# Shaping a minibinder against bacterial nitric oxide synthase

The target, bacterial nitric oxide synthase or a domain of it: MATMNIRVIYHSSTGNTEKLARAIADTLNVEAEQLGEDPISFSEPVDLLFIGDGIYFGKANERTRSFIDRLDPKMIKNAAIFATYGGLAKIGTDIKELLQNKEIRVVEEPFTCKGQSWVFINRNQPNETDLSKVRKYAKNAAAKVDR

The starting binder, 94 residues long: ELAFLRALRPVGPLSPEERELADIIADMTRRLLADPNAPIDPALINTTADRLFDAQDRNVDSPRSQKAIDILLNSLADIVEFMQIQAELARAAQ

The site consists mostly of loops. The target offers two aromatic patches, Tyr56 with Phe57 and Trp118 with Phe120, along with backbone at Gly86 and Gly87 and a polar stretch from Lys59 to Arg63. All structures and outcomes here are computational predictions, and none comes from an assay. Each candidate is made from, and compared with, the incumbent, the best design so far. Replacements are always in the binder.

## The polar edge and central loops

Does glycine in place of Asp57, with glutamate in place of Lys67, favour or disfavour binding? Asp57 lies near the like-charged target Glu62, and Lys67 touches target Ser13.

The pair disfavours predicted binding and is dropped. No reliable pose emerges, so contacts cannot explain why, though glycine may loosen helix 3.

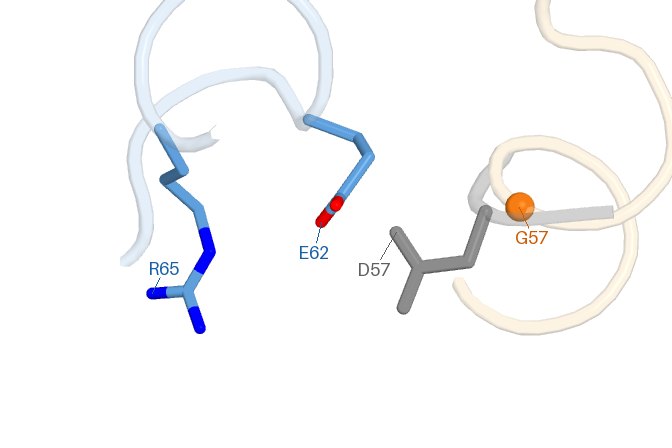
Glycine in place of Asp57 near target Glu62 and Arg65, with the old residue gray, the new orange and the target blue. The close-ups each come from a single predicted structure, whose polar contacts are dashed; the description keeps to bonds found in a majority of the models.

Is binding enhanced or diminished by serines in place of Asn74 and Ala77, in helix 4? Asn74 hydrogen-bonds to target Tyr56 and touches Trp118, while Ala77 meets target Phe57 and Gly86.

Predicted binding is about the same, and the incumbent stays. Ser74 hydrogen-bonds to target Trp118 instead and Ser77 keeps alanine's contacts, suggesting an even trade.

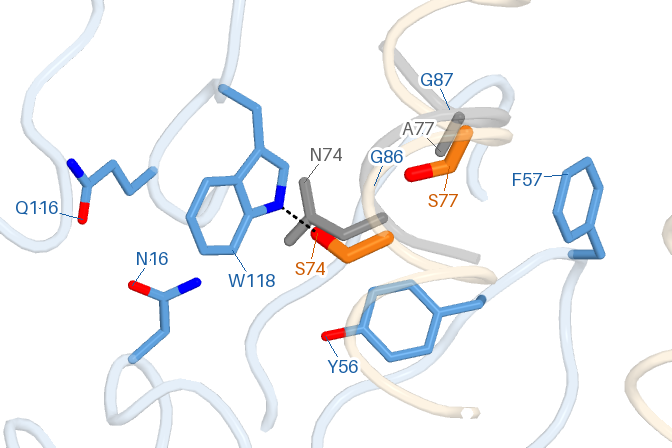
Serines in place of Asn74 and Ala77, near target Tyr56, Phe57 and Trp118.

How does lysine in place of Ala49, with serine in place of Ala77, compare with the incumbent? Both alanines rest against target Phe57.

This candidate leads in predicted affinity, and both replacements are kept. Each still touches Phe57, although binder Glu81 loses its salt bridge to target Arg123. Lysine's long hydrocarbon stem may cover the ring better, but the credit cannot be divided.

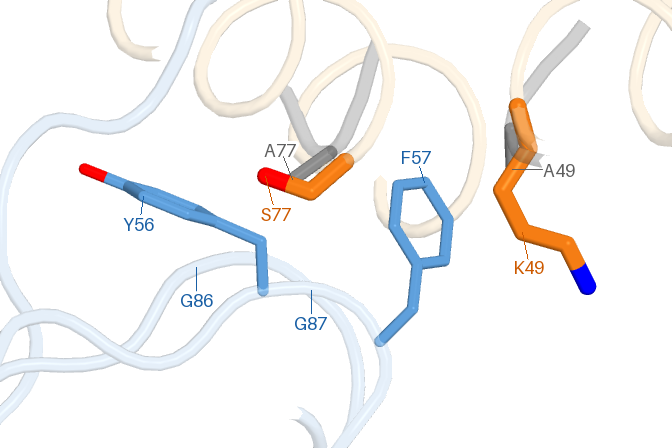
Lysine in place of Ala49 and serine in place of Ala77, near target Phe57 and Gly86.

Is binding favoured or disfavoured by arginine in place of Gln56, a helix 3 residue that only grazes target Asn61 and Glu62?

Predicted binding is strongly favoured, and this becomes the incumbent. Arg56 hydrogen-bonds to the backbone of target Ala60 and lies against Asn61. Its longer reach probably anchors this edge, while other contacts rearrange and binder Ala3 and Ile71 meet target Trp118.

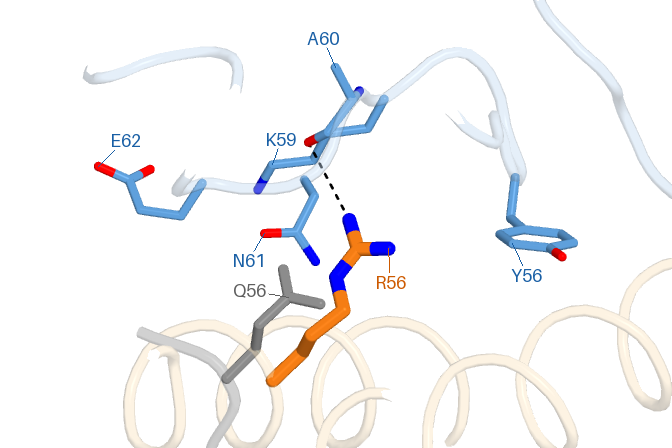
Arginine in place of Gln56, near target Ala60, Asn61 and Glu62.

## Helix 4 and the loops beside it

Does asparagine in place of Gln66, with glutamine in place of Asp78, enhance or diminish binding? Gln66 hydrogen-bonds to target Asn61; Asp78 bonds to target Ser117 and touches Val119.

Predicted binding is greatly diminished, and neither is kept. Both bonds survive and Gln78 adds others to the target backbone, but binder Leu32, Ile71 and Ile79 lose contact with the target's Trp118 and Phe120 patch. Lost hydrophobic contact may outweigh the added bonds.

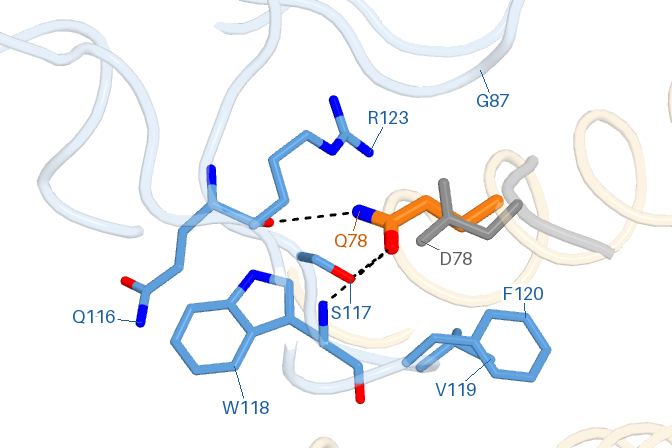
Glutamine in place of Asp78, near target Gln116, Ser117 and Trp118.

How does lysine in place of Glu81 compare? The glutamate touches target Gly87 and Leu88 and forms a salt bridge with target Lys114.

It falls far short of the incumbent in computed affinity. Lys81 retains only the Gly87 contact, and reversing the charge probably turns attraction to Lys114 into repulsion.

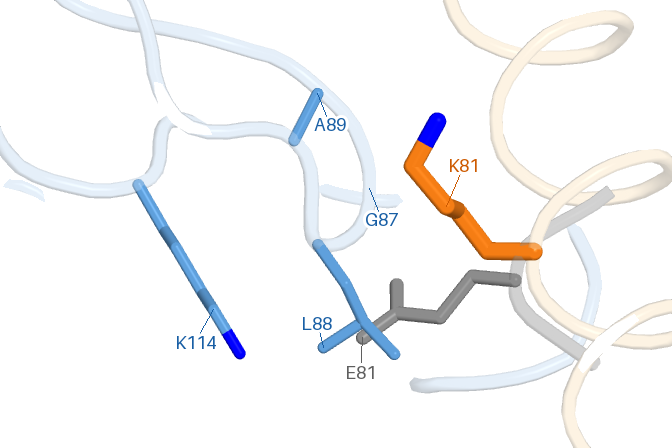
Lysine in place of Glu81, near target Gly87, Leu88 and Lys114.

Does serine in place of Asn74, with glutamine in place of Asp78, favour or disfavour binding? Asn74 touches target Tyr56 and Trp118 and bonds to the Gln116 backbone; Asp78 meets target Ser117 and Val119.

The pair favours predicted binding and is carried forward. Ser74 keeps both aromatic contacts, while Gln78 preserves the Ser117 hydrogen bond and reaches target Gly86. Each appeared earlier in a candidate that brought no gain, so context seems to matter: perhaps the smaller serine lets glutamine settle.

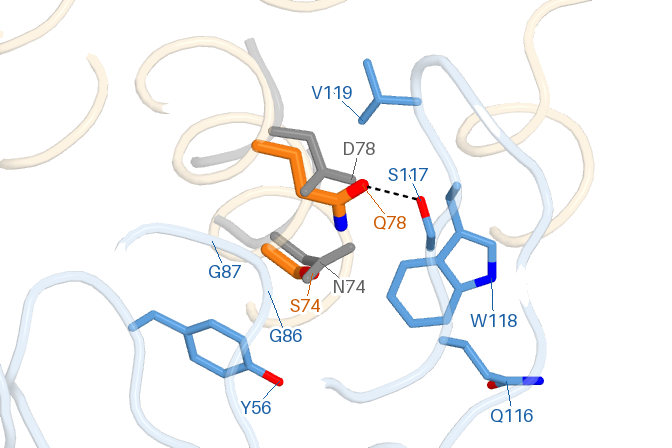
Serine in place of Asn74 and glutamine in place of Asp78, near target Tyr56, Gly86 and Ser117.

Is binding enhanced or diminished with alanine in place of Gln78 and isoleucine in place of Phe82? Gln78 spans target Gly86, Ser117 and Val119, and Phe82 leans on target Phe120.

Modelled binding is diminished, so the incumbent stands. Ala78 touches only Val119. Ile82 still meets Phe120, but helix 1 loses contacts with target Trp118. The smaller side chains probably fill this region less well.

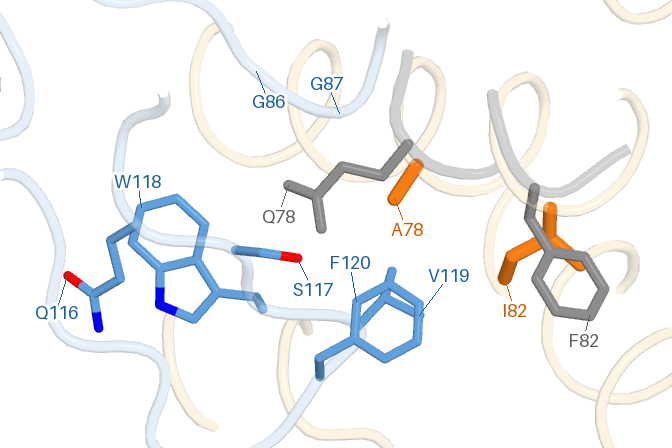
Alanine in place of Gln78 and isoleucine in place of Phe82, near target Ser117, Val119 and Phe120.

How does alanine in place of Ser77 measure up? The serine touches target Phe57 and now hydrogen-bonds to the backbone of target Gly87.

It falls short in predicted affinity, and serine stays. Alanine meets target Phe57 and Gly86 but cannot make that bond, and neighbouring contacts with target Leu88 lapse. This lone replacement suggests that the hydroxyl helps hold the glycine loop.

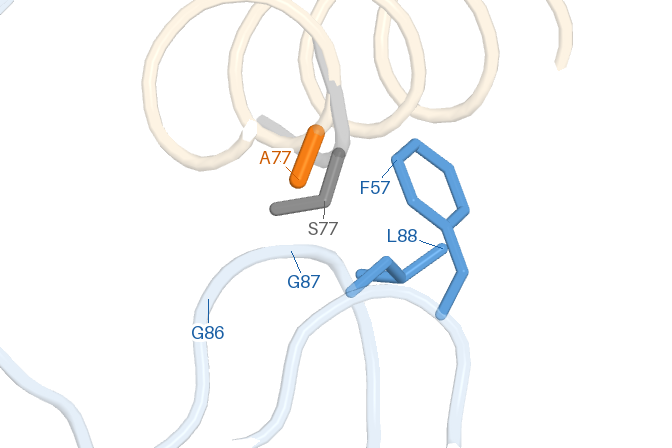
Alanine in place of Ser77, near target Phe57, Gly87 and Leu88.

## The aromatic patches and their surroundings

Does phenylalanine in place of Ala3, with tryptophan in place of Leu73, favour or disfavour binding? Ala3, in helix 1, touches target Trp118; Leu73 sits against target Tyr56 and Phe57.

The pair strongly disfavours predicted binding and is dropped. Phe3 adds target Gln116, but Trp73 loses Tyr56, the pose shifts, and binder Phe53 leaves target Phe57 and Lys59. One or both rings may be too bulky.

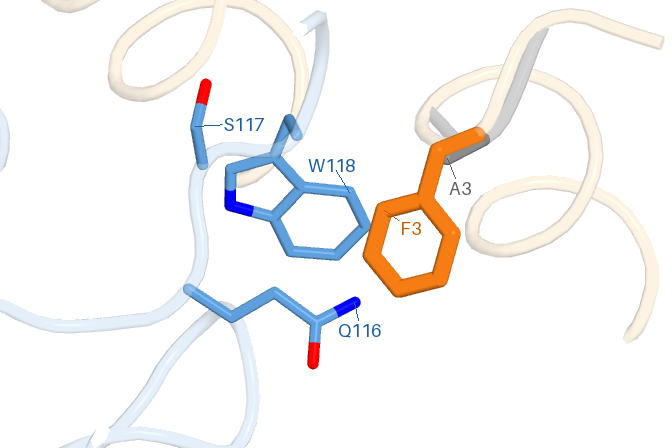
Phenylalanine in place of Ala3 near target Gln116 and Trp118, with the old binder laid onto the new pose.

Does tyrosine in place of Asp57, with histidine in place of Gln78, enhance or diminish binding? Asp57 neighbours target Glu62, and Gln78 hydrogen-bonds to target Ser117.

Computed binding is diminished, and the incumbent remains. Tyr57 rests on Glu62, and His78 touches more target residues but lacks the Ser117 bond. That loss may outweigh any relief of charge repulsion.

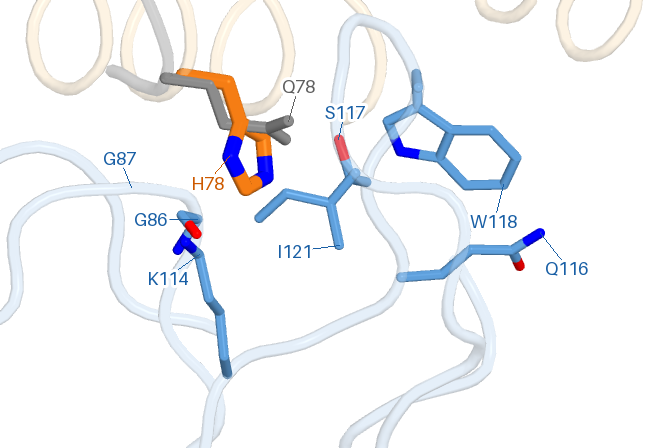
Histidine in place of Gln78, near target Gly86, Lys114 and Ser117.

How does isoleucine in place of Leu33, with methionine in place of Asp57, compare? Leu33, in helix 2, touches target Phe120, and Asp57 faces target Glu62.

Its predicted affinity closely matches that of the incumbent, which stays. Ile33 keeps the Phe120 contact and Met57 lies against Glu62, suggesting that the like charges there cost little.

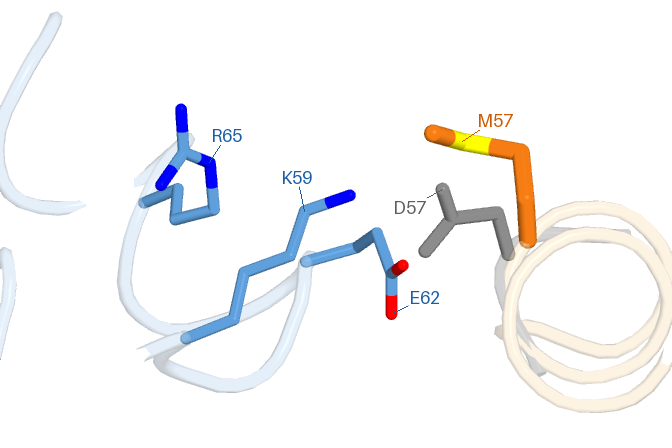
Methionine in place of Asp57, near target Lys59 and Glu62.

Does serine in place of Ala3, with glutamate in place of Ser77, favour or disfavour binding? Ala3 touches target Trp118, and Ser77 meets target Phe57 and Gly87.

The pair is predicted to do neither and is not kept. Ser3 hydrogen-bonds to target Asn122, and Glu77 to the backbone of target Phe57, Gly86 and Gly87, but binder Glu81 loses target Leu88. That loss, or the cost of burying a charge, may cancel the gains.

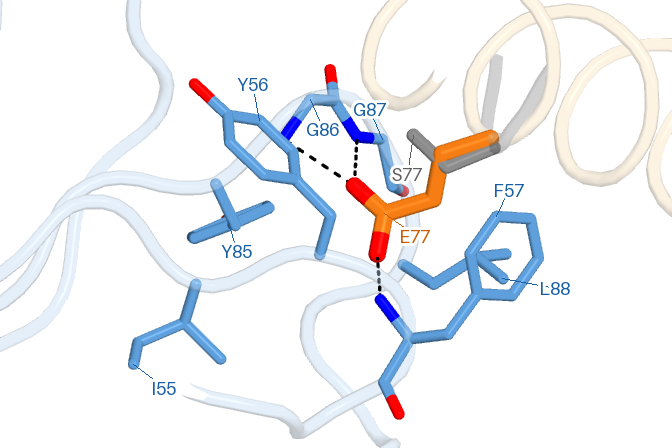
Glutamate in place of Ser77, near target Phe57, Gly86 and Gly87.

Is binding enhanced or diminished by threonine in place of Phe53 and methionine in place of Leu73? Phe53 covers target Phe57 and Lys59, and Leu73 target Tyr56 and Phe57.

Predicted binding is sharply diminished, and both are dropped. Without a dependable pose the new contacts are unknown, but the hydrophobic seat for target Phe57 is plausibly disrupted.

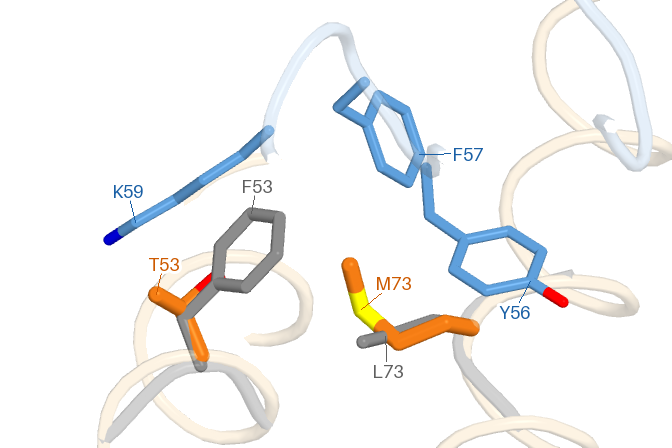
Threonine in place of Phe53 and methionine in place of Leu73, laid onto the earlier pose near target Tyr56, Phe57 and Lys59.

How does asparagine in place of Gln78, with leucine in place of Met83, compare? Gln78 touches target Gly86, Ser117 and Val119, while Met83 has no lasting target contact.

It falls far short of the incumbent in predicted affinity. Asn78 bonds to target Ser117 and nearby backbone but misses Gly86, and Leu83 remains out of contact. Binder Phe4 loses its backbone bond to target Trp118. The shorter amide may draw that loop out of position, though an indirect effect of Leu83 is possible.

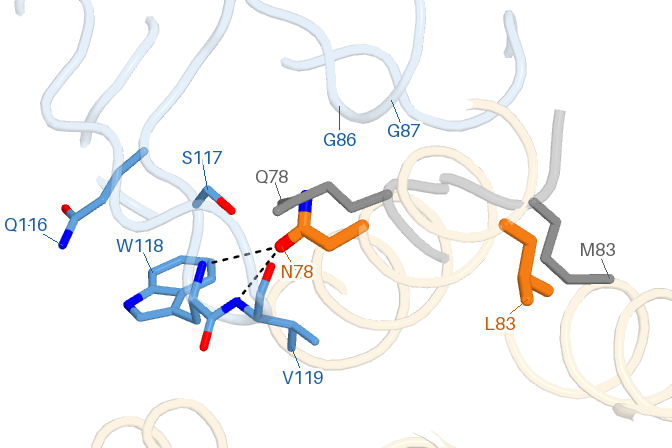
Asparagine in place of Gln78 and leucine in place of Met83, with target Gly86, Ser117 and Trp118.

## The whole interface

The best design carries Lys49, Arg56, Ser74, Ser77 and Gln78, and is predicted to bind far better than the start: ELAFLRALRPVGPLSPEERELADIIADMTRRLLADPNAPIDPALINTTKDRLFDARDRNVDSPRSQKAIDILLSSLSQIVEFMQIQAELARAAQ

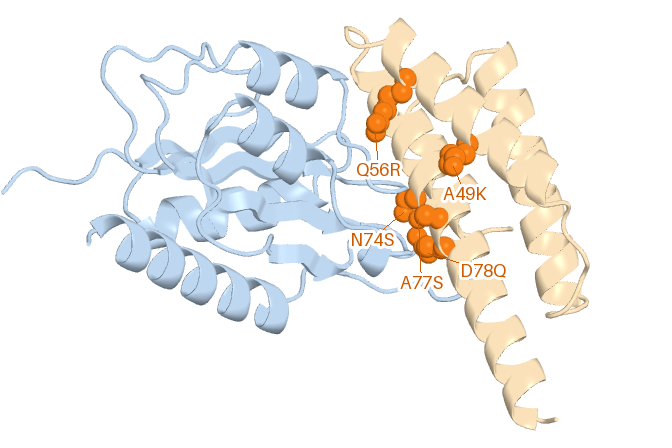
The final complex, target pale blue and binder pale orange, with side chains that differ from the start as orange spheres.

What does this target want from a binder?

The predictions favour hydrophobic cover for both aromatic patches: binder Phe53, Leu73 and Leu76 around target Phe57, binder Phe4 and Ile71 on target Trp118, and binder Leu32, Leu33, Ile79 and Phe82 on target Phe120. Single replacements support a long hydrogen-bond donor at binder position 56, a side chain that bonds to the target backbone at 77, and glutamate over lysine at 81. Lys49, Ser74 and Gln78 are supported only as members of pairs.

The predictions disfavour a positive charge at 81, and also candidates that disturb Phe53 or Leu73 or exchange Gln78 for alanine, histidine or asparagine, though each of those carries two replacements. Extra hydrogen bonds appear to help little when the surrounding packing is lost.